The target was glia maturation factor.

Target sequence: MSESLVVCEVDEDLVKKLRDFRFRKETNNAAIIMKIDKDKQLVILEEEHEDISPEDLKNELPERQPRFVVYSYKYQHDDGRVSYPLCFIFSSPVGCKPEQQMMYAGSKNKLVQTVELTKVFEIRNTEDLTEEWLREKLGFFR

Starting minibinder sequence: SEEELREMKAFLQELEDEFARDVAATQRNIEAGQDPKIVAELIANLPNNAQIIRNKREEIAAAQ

The predicted pose of the binder on its target:
Amino acid sequence: MSESLVVCEVDEDLVKKLRDFRFRKETNNAAIIMKIDKDKQLVILEEEHEDISPEDLKNELPERQPRFVVYSYKYQHDDGRVSYPLCFIFSSPVGCKPEQQMMYAGSKNKLVQTVELTKVFEIRNTEDLTEEWLREKLGFFR
Amino acid sequence: SEEELREMKAFLQELEDEFARDVAATQRNIEAGQDPKIVAELIANLPNNAQIIRNKREEIAAAQ
Repeated sequence: MSESLVVCEVDEDLVKKLRDFRFRKETNNAAIIMKIDKDKQLVILEEEHEDISPEDLKNELPERQPRFVVYSYKYQHDDGRVSYPLCFIFSSPVGCKPEQQMMYAGSKNKLVQTVELTKVFEIRNTEDLTEEWLREKLGFFR
Repeated sequence: SEEELREMKAFLQELEDEFARDVAATQRNIEAGQDPKIVAELIANLPNNAQIIRNKREEIAAAQ
């Protein structure tokens, strides 16, 4: 057993919430913010936001602690089409404790596979989470 | 459940269609001479998506 890399399980209630979120019909910017409970080695829900801009989402993230985010972003295309891509954002700010960084990094792929999301992005500073950045990242998939 | 199986098949189709688009988009970025770091990120994303598709196919097979 590797003692240097922990892969946290995903809380069962959180799994259900993420699946419901994945199939939501609402047409707004919405977010689920998740954290690791170190003592339980479990990914758990921290916050839900039914309507939150990228800038306000940025302000909800701790500057020196990691977080996982699932974000439904209302993407207005240049040709007038609107889509609602689901984005997985791993916030891993510089200055986090190495133990926290390792635990989150080791658990990321299991969470991504559990939520079945295909657009996975990372930021190293919460200030990097901007609408401009998000649109650029999504634009590479056009 | 029949409804659950239909939902899984519909989701699998969405994943497969998206994967095809993402492969094509990655190819276009390579051909356009995109920043190597961006290309590496796009390429690194593909195995994860393929695994999600494989897992969903297995779930559907087990439910039939």

All structures and outcomes were computed rather than measured, with binding changes reflecting how a structure prediction model scored each interface.

The first mutant, Asn49His in the binder's second helix, was superior to the starting design by the score. Histidine rested against target Thr118, as asparagine had, while binder Asn45 lost its hydrogen bond to the backbone of that threonine. These contacts did not explain the gain. The mutant became the parent sequence, the design on which further mutations were made.

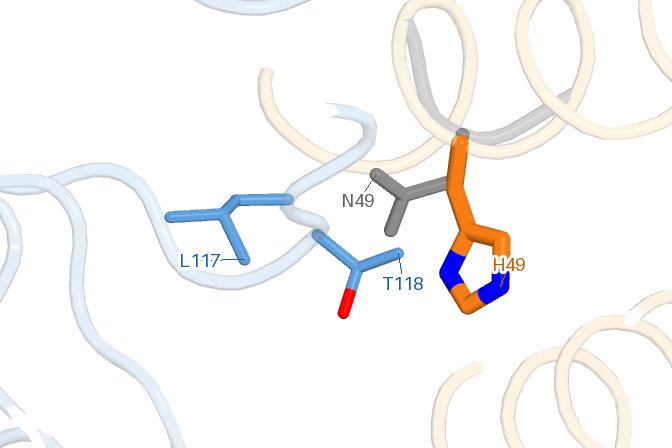
Asn49His beside target Leu117 and Thr118, with the old side chain in gray, the new one in orange and the target's residues in blue. In every panel, a dashed line is a polar contact in that particular model; only those that persist from model to model count as bonds in the text.

Leu42Met, also in the second helix, was predicted to be harmless but no improvement. Both side chains lay against target Phe140 and Phe141, suggesting that these aromatic rings accepted either aliphatic partner. The parent sequence kept leucine.

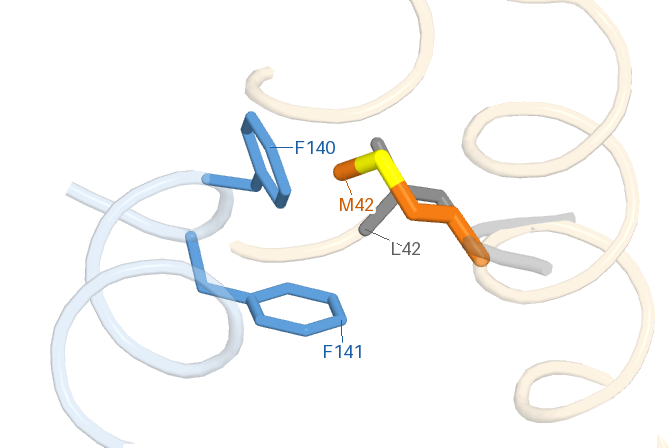
Leu42Met with target Phe140 and Phe141.

Farther along that helix, Ile52Arg was predicted to destabilize the complex severely. Isoleucine had nestled against target Glu116 and Leu117, but with arginine the model could not place the binder reliably, so no new contacts could be read. A positive charge near a glutamate might have looked attractive, yet the site probably needed a compact nonpolar group. The mutation was dropped.

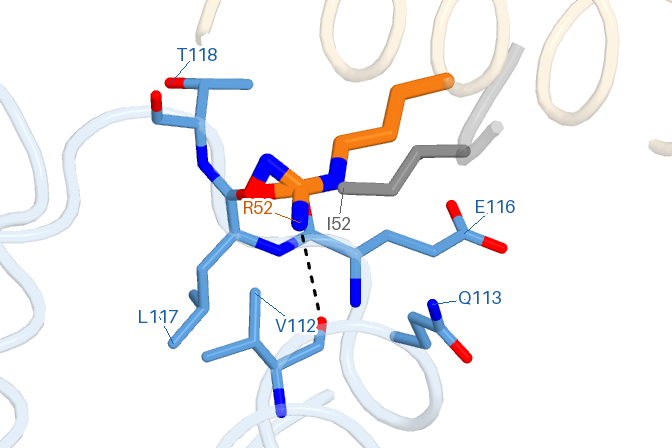
Ile52Arg with target Val112, Gln113, Glu116, Leu117 and Thr118.

Ile52Trp, at the same position, was far inferior by the score. Again no trustworthy bound arrangement emerged. Since tryptophan is largely nonpolar, hydrophobicity alone seemed insufficient, and both replacements may simply have been too large for the space. Isoleucine stayed.

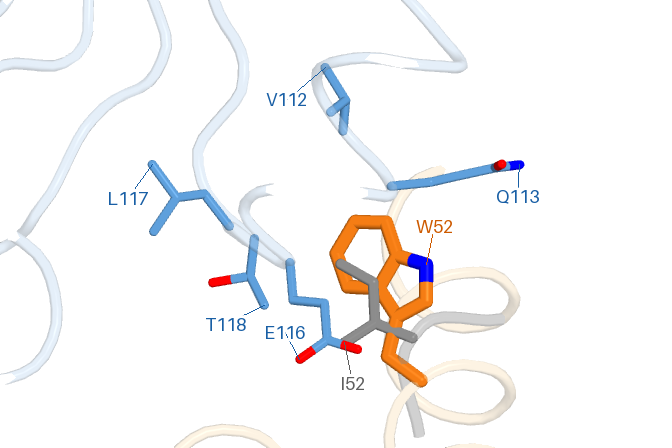
Ile52Trp with target Val112, Gln113, Glu116, Leu117 and Thr118.

In the binder's first helix, Phe11Tyr was predicted to be harmful. The ring still lay against target Arg22, Phe23 and Glu116, and tyrosine added a hydrogen bond to the backbone of that glutamate. However, binder Lys56 now sat close to target Arg22, bringing positive charges together. Accommodating the hydroxyl may have cost more than its bond returned, and phenylalanine was retained.

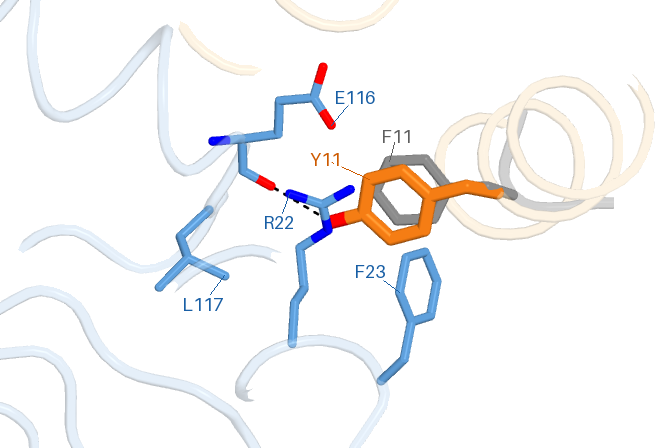
Phe11Tyr beside target Arg22, Phe23, Glu116 and Leu117.

Glu41Trp, in the second helix, was predicted to stabilize the complex. Glutamate had formed a salt bridge with target Lys137. Tryptophan instead pressed against target Phe121, Lys137 and Phe141 and made a hydrogen bond to the backbone of target Val120, while Gln34 in the binder's loop came to touch target Phe140. An indole offers both a broad nonpolar face and an NH donor, which probably suited this aromatic patch better than a carboxylate did. The mutation joined His49 in the parent sequence.

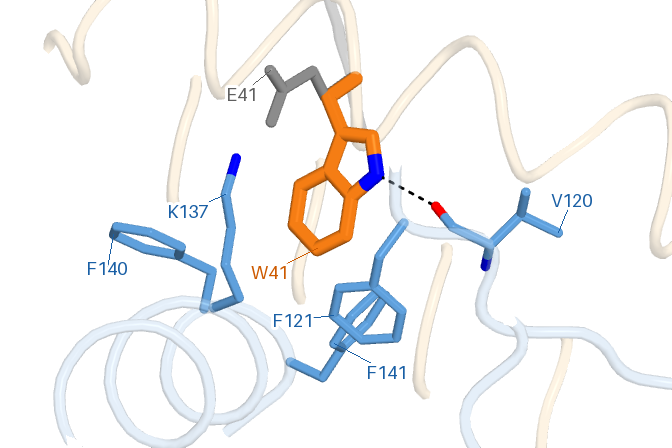
Glu41Trp among target Val120, Phe121, Lys137, Phe140 and Phe141.

The next mutation, Pro47Ile, was predicted to be helpful. Neither residue at this second-helix position made a lasting contact with the target, but binder Trp41 now reached target Phe140, and binder Asn45 settled against target Val120. Proline lacks the backbone NH used in helical hydrogen bonding, so replacing it may have let the helix present its other side chains better. Ile47 was carried forward with Trp41 and His49.

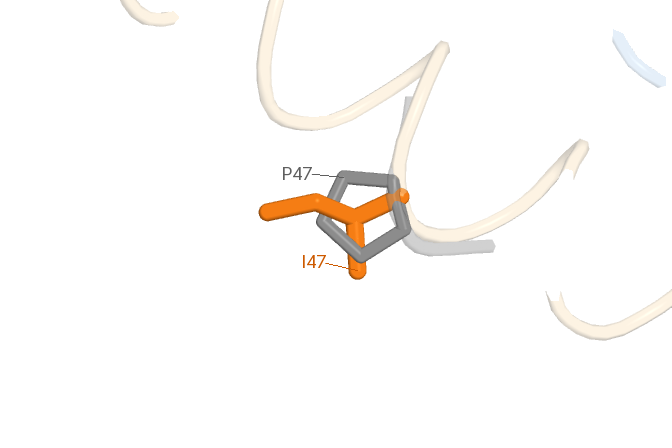
Pro47Ile, with no target residue near enough to be drawn.

Trp41Glu restored the original residue at that position and was inferior to the new parent sequence by the score. The salt bridge to target Lys137 returned, at the expense of the indole's contacts with the target's phenylalanines and Val120 backbone. Binder Gln34 also left target Phe140, and the backbone of binder Asn48 lost its hydrogen bond to target Gln113. The reversal supported the inference that covering this patch mattered more than pairing charges there. Tryptophan remained.

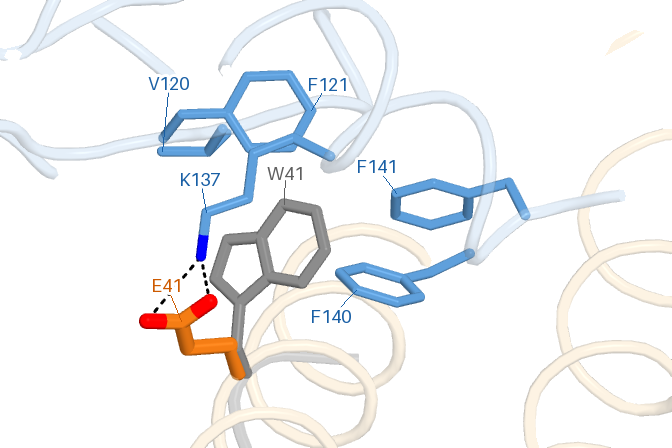
Trp41Glu among target Val120, Phe121, Lys137, Phe140 and Phe141.

Near the end of the second helix, Glu59Gln was predicted to be neutral. Glutamate had sat near the similarly charged target Glu116, whereas glutamine only grazed it, and binder Ile52 regained a contact with target Leu117. Removing the apparent repulsion brought no benefit, perhaps because it had been weak to begin with. The parent sequence was unchanged.

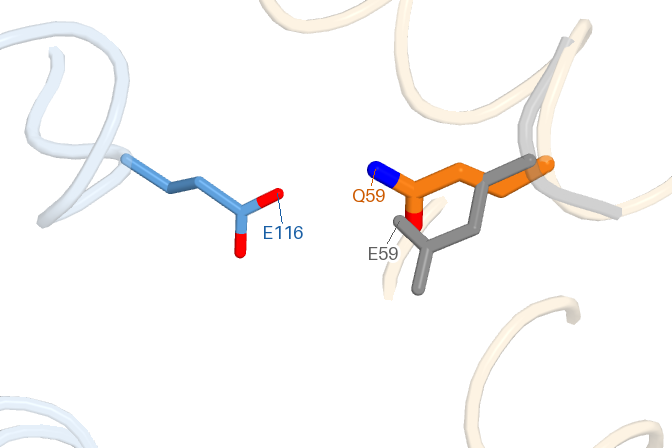
Glu59Gln near target Glu116.

Asn29Gln, in the first helix, was level with the parent sequence by the score. Asparagine had hydrogen-bonded to the backbone of target Phe140, while the longer amide made only glancing contact with that residue. The bond therefore seemed to contribute little. The mutation was not kept.

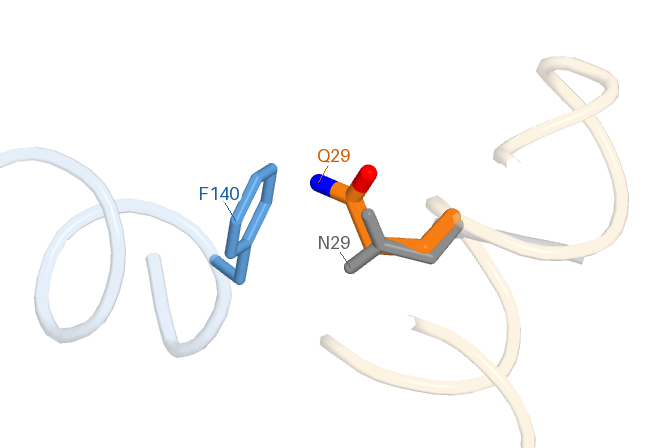
Asn29Gln near target Phe140.

The same lengthening in the second helix, Asn45Gln, was predicted neither to stabilize nor to destabilize the complex. Glutamine preserved the hydrogen bond to the backbone of target Val120 and the packing against target Val120 and Phe141. Around it, binder Trp41 lost its own bond to that backbone, binder Gln34 and Trp41 both parted from target Phe140, and binder Ile52 met target Leu117. These shifts were apparently minor or offsetting, and asparagine stayed.

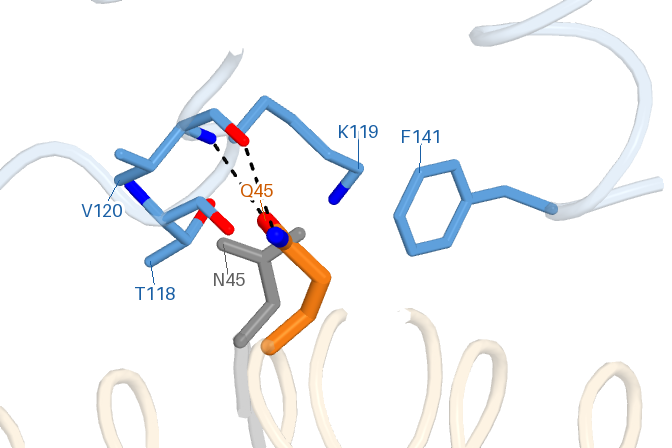
Asn45Gln with target Thr118, Lys119, Val120 and Phe141.

Gln51Met, also in the second helix, was predicted to be harmless, though it offered no gain. Glutamine had leaned on target Gln113, which methionine scarcely reached, and the backbone of binder Asn48 lost its hydrogen bond to the same target residue. Neither interaction appeared essential. The parent sequence kept glutamine.

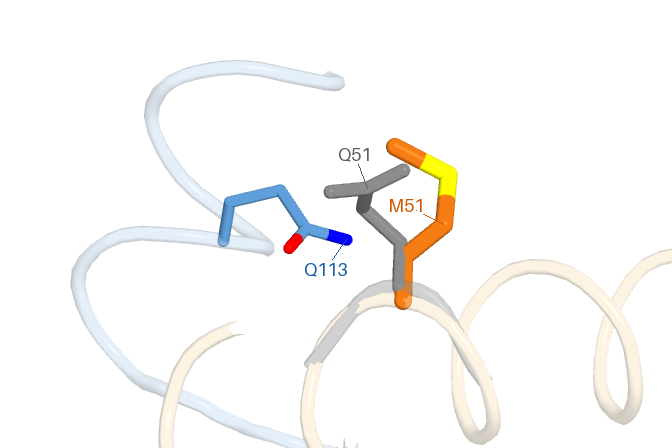
Gln51Met beside target Gln113.

By the score, Ala25Ser in the first helix was about equal to the parent sequence. Alanine had fitted against target Phe141 and Arg142. Serine still touched the phenylalanine and hydrogen-bonded to the backbone of both residues. Elsewhere, binder Ile52 gained contact with target Leu117, and binder Asn45 no longer rested on target Val120. A hydroxyl must give up water to bond at an interface, which may have made this an even exchange. Alanine was retained.

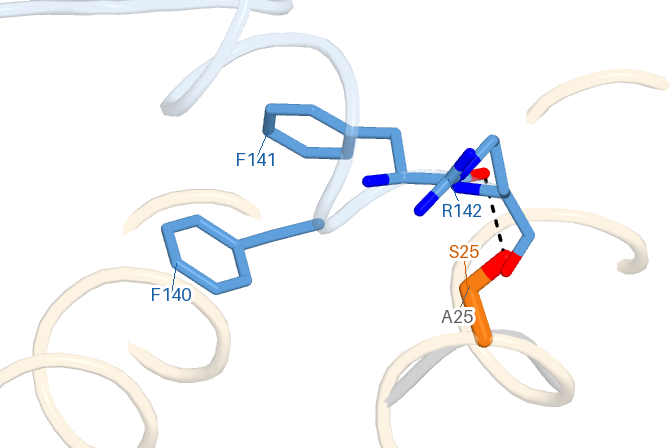
Ala25Ser with target Phe140, Phe141 and Arg142.

Phe11His, in the first helix, was predicted to leave the stability of the complex about the same. Histidine stayed against target Arg22 and Glu116 and added a hydrogen bond to the arginine, but lost touch with target Phe23. Once more, binder Ile52 reached target Leu117 while binder Asn45 lost its packing on target Val120. Taken with the tyrosine result, this suggested that the site tolerated a polar ring more readily than a longer one. The mutation was not adopted.

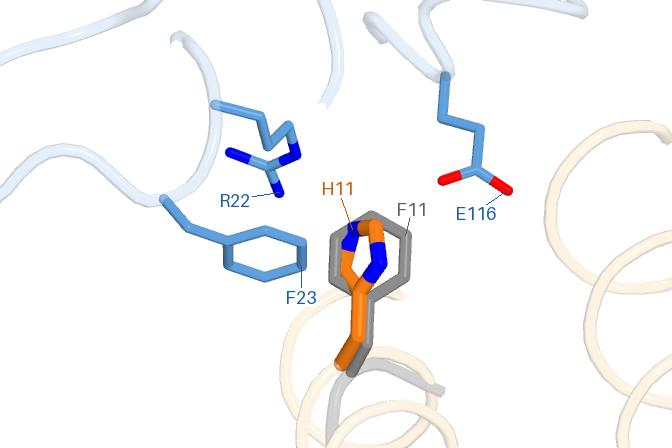
Phe11His beside target Arg22, Phe23 and Glu116.

In the second helix, Asn48Tyr was neither superior nor inferior by the score. Asparagine had hydrogen-bonded to target Gln113 and the backbone of target Leu117, whereas tyrosine spread over target Asn109, Val112 and Val120. Binder Ile52 now touched target Gln113 and bonded to it through its own backbone, while binder Glu18 lost its packing against target Thr118. The new contacts seemed to compensate for the old ones without surpassing them, and the parent sequence kept asparagine.

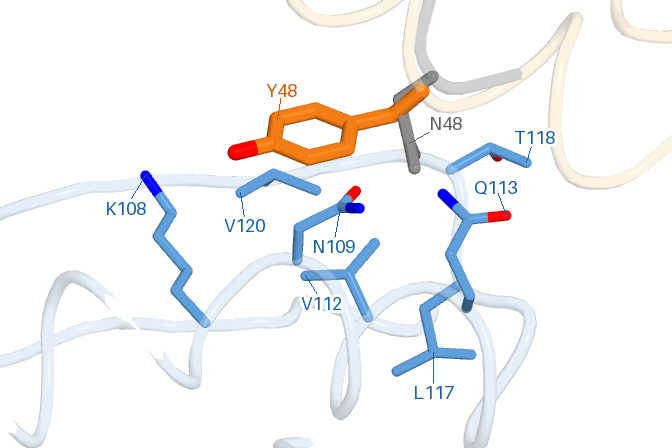
Asn48Tyr among target residues including Asn109, Val112, Gln113, Leu117 and Val120.

Asn45Phe, about a turn earlier in that helix, was predicted to be very harmful. The ring contacted target Lys119, Val120, Phe121 and Phe141, but could not replace asparagine's hydrogen bond to the Val120 backbone. Binder Trp41 lost its bond to that backbone too, binder Gln34 left target Phe140, and the backbone of binder Asn48 no longer bonded to target Gln113. Because glutamine had kept the bond from position 45 and been tolerated, a plausible reading was that the bulky ring covered polar backbone groups without satisfying them. The mutant was discarded.

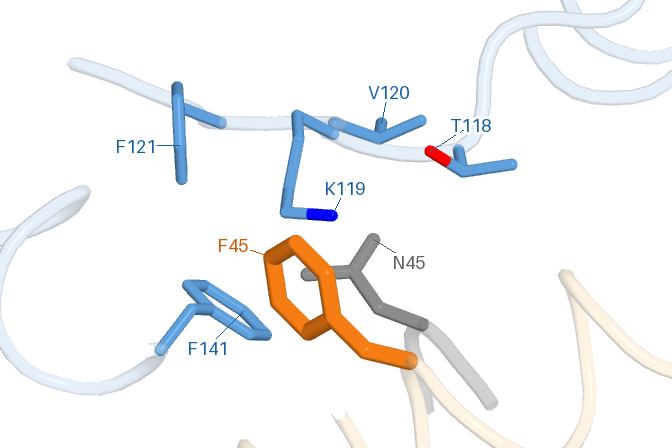
Asn45Phe with target Thr118, Lys119, Val120, Phe121 and Phe141.

The best design overall combined Glu41Trp, Pro47Ile and Asn49His. It was far superior to the starting design by the score, and its interface was predicted with confidence.

Final sequence: SEEELREMKAFLQELEDEFARDVAATQRNIEAGQDPKIVAWLIANLINHAQIIRNKREEIAAAQ

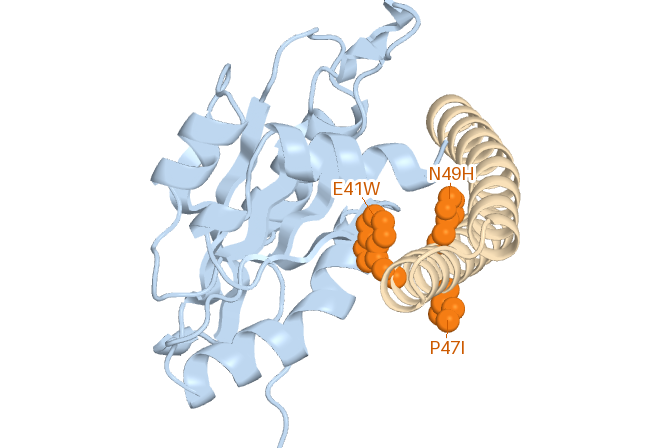
The whole final complex, with the target in pale blue, the binder in pale orange and the side chains introduced by Glu41Trp, Pro47Ile and Asn49His as orange spheres.

Taken together, the predictions favored a binder that covered the target's Phe121, Phe140 and Phe141 with nonpolar surface while offering hydrogen bonds to the strand backbone at target Val120. Tryptophan at binder position 41 did both and was preferred to a salt-bridging glutamate. Beside it, position 42 accepted leucine or methionine, and position 45 did best with an amide, either asparagine or glutamine. Around target Glu116, the predictions favored the compact isoleucine at binder position 52 and phenylalanine or histidine at position 11. They also preferred isoleucine to proline at position 47, probably for the sake of the helix, and histidine to asparagine at position 49, for no evident reason.

The modelled interface also included salt bridges from binder Glu18 and Asp22 to target Lys119 and from binder Lys56 to target Glu116, although no mutant tested them. Binder positions 25, 29, 48, 51 and 59 each tolerated the replacement tried. The predictions weighed most heavily against arginine or tryptophan at position 52 and phenylalanine at position 45, and less heavily against tyrosine at position 11 and glutamate at position 41. Neither an added hydrogen bond nor a larger ring was enough on its own to ensure better predicted binding.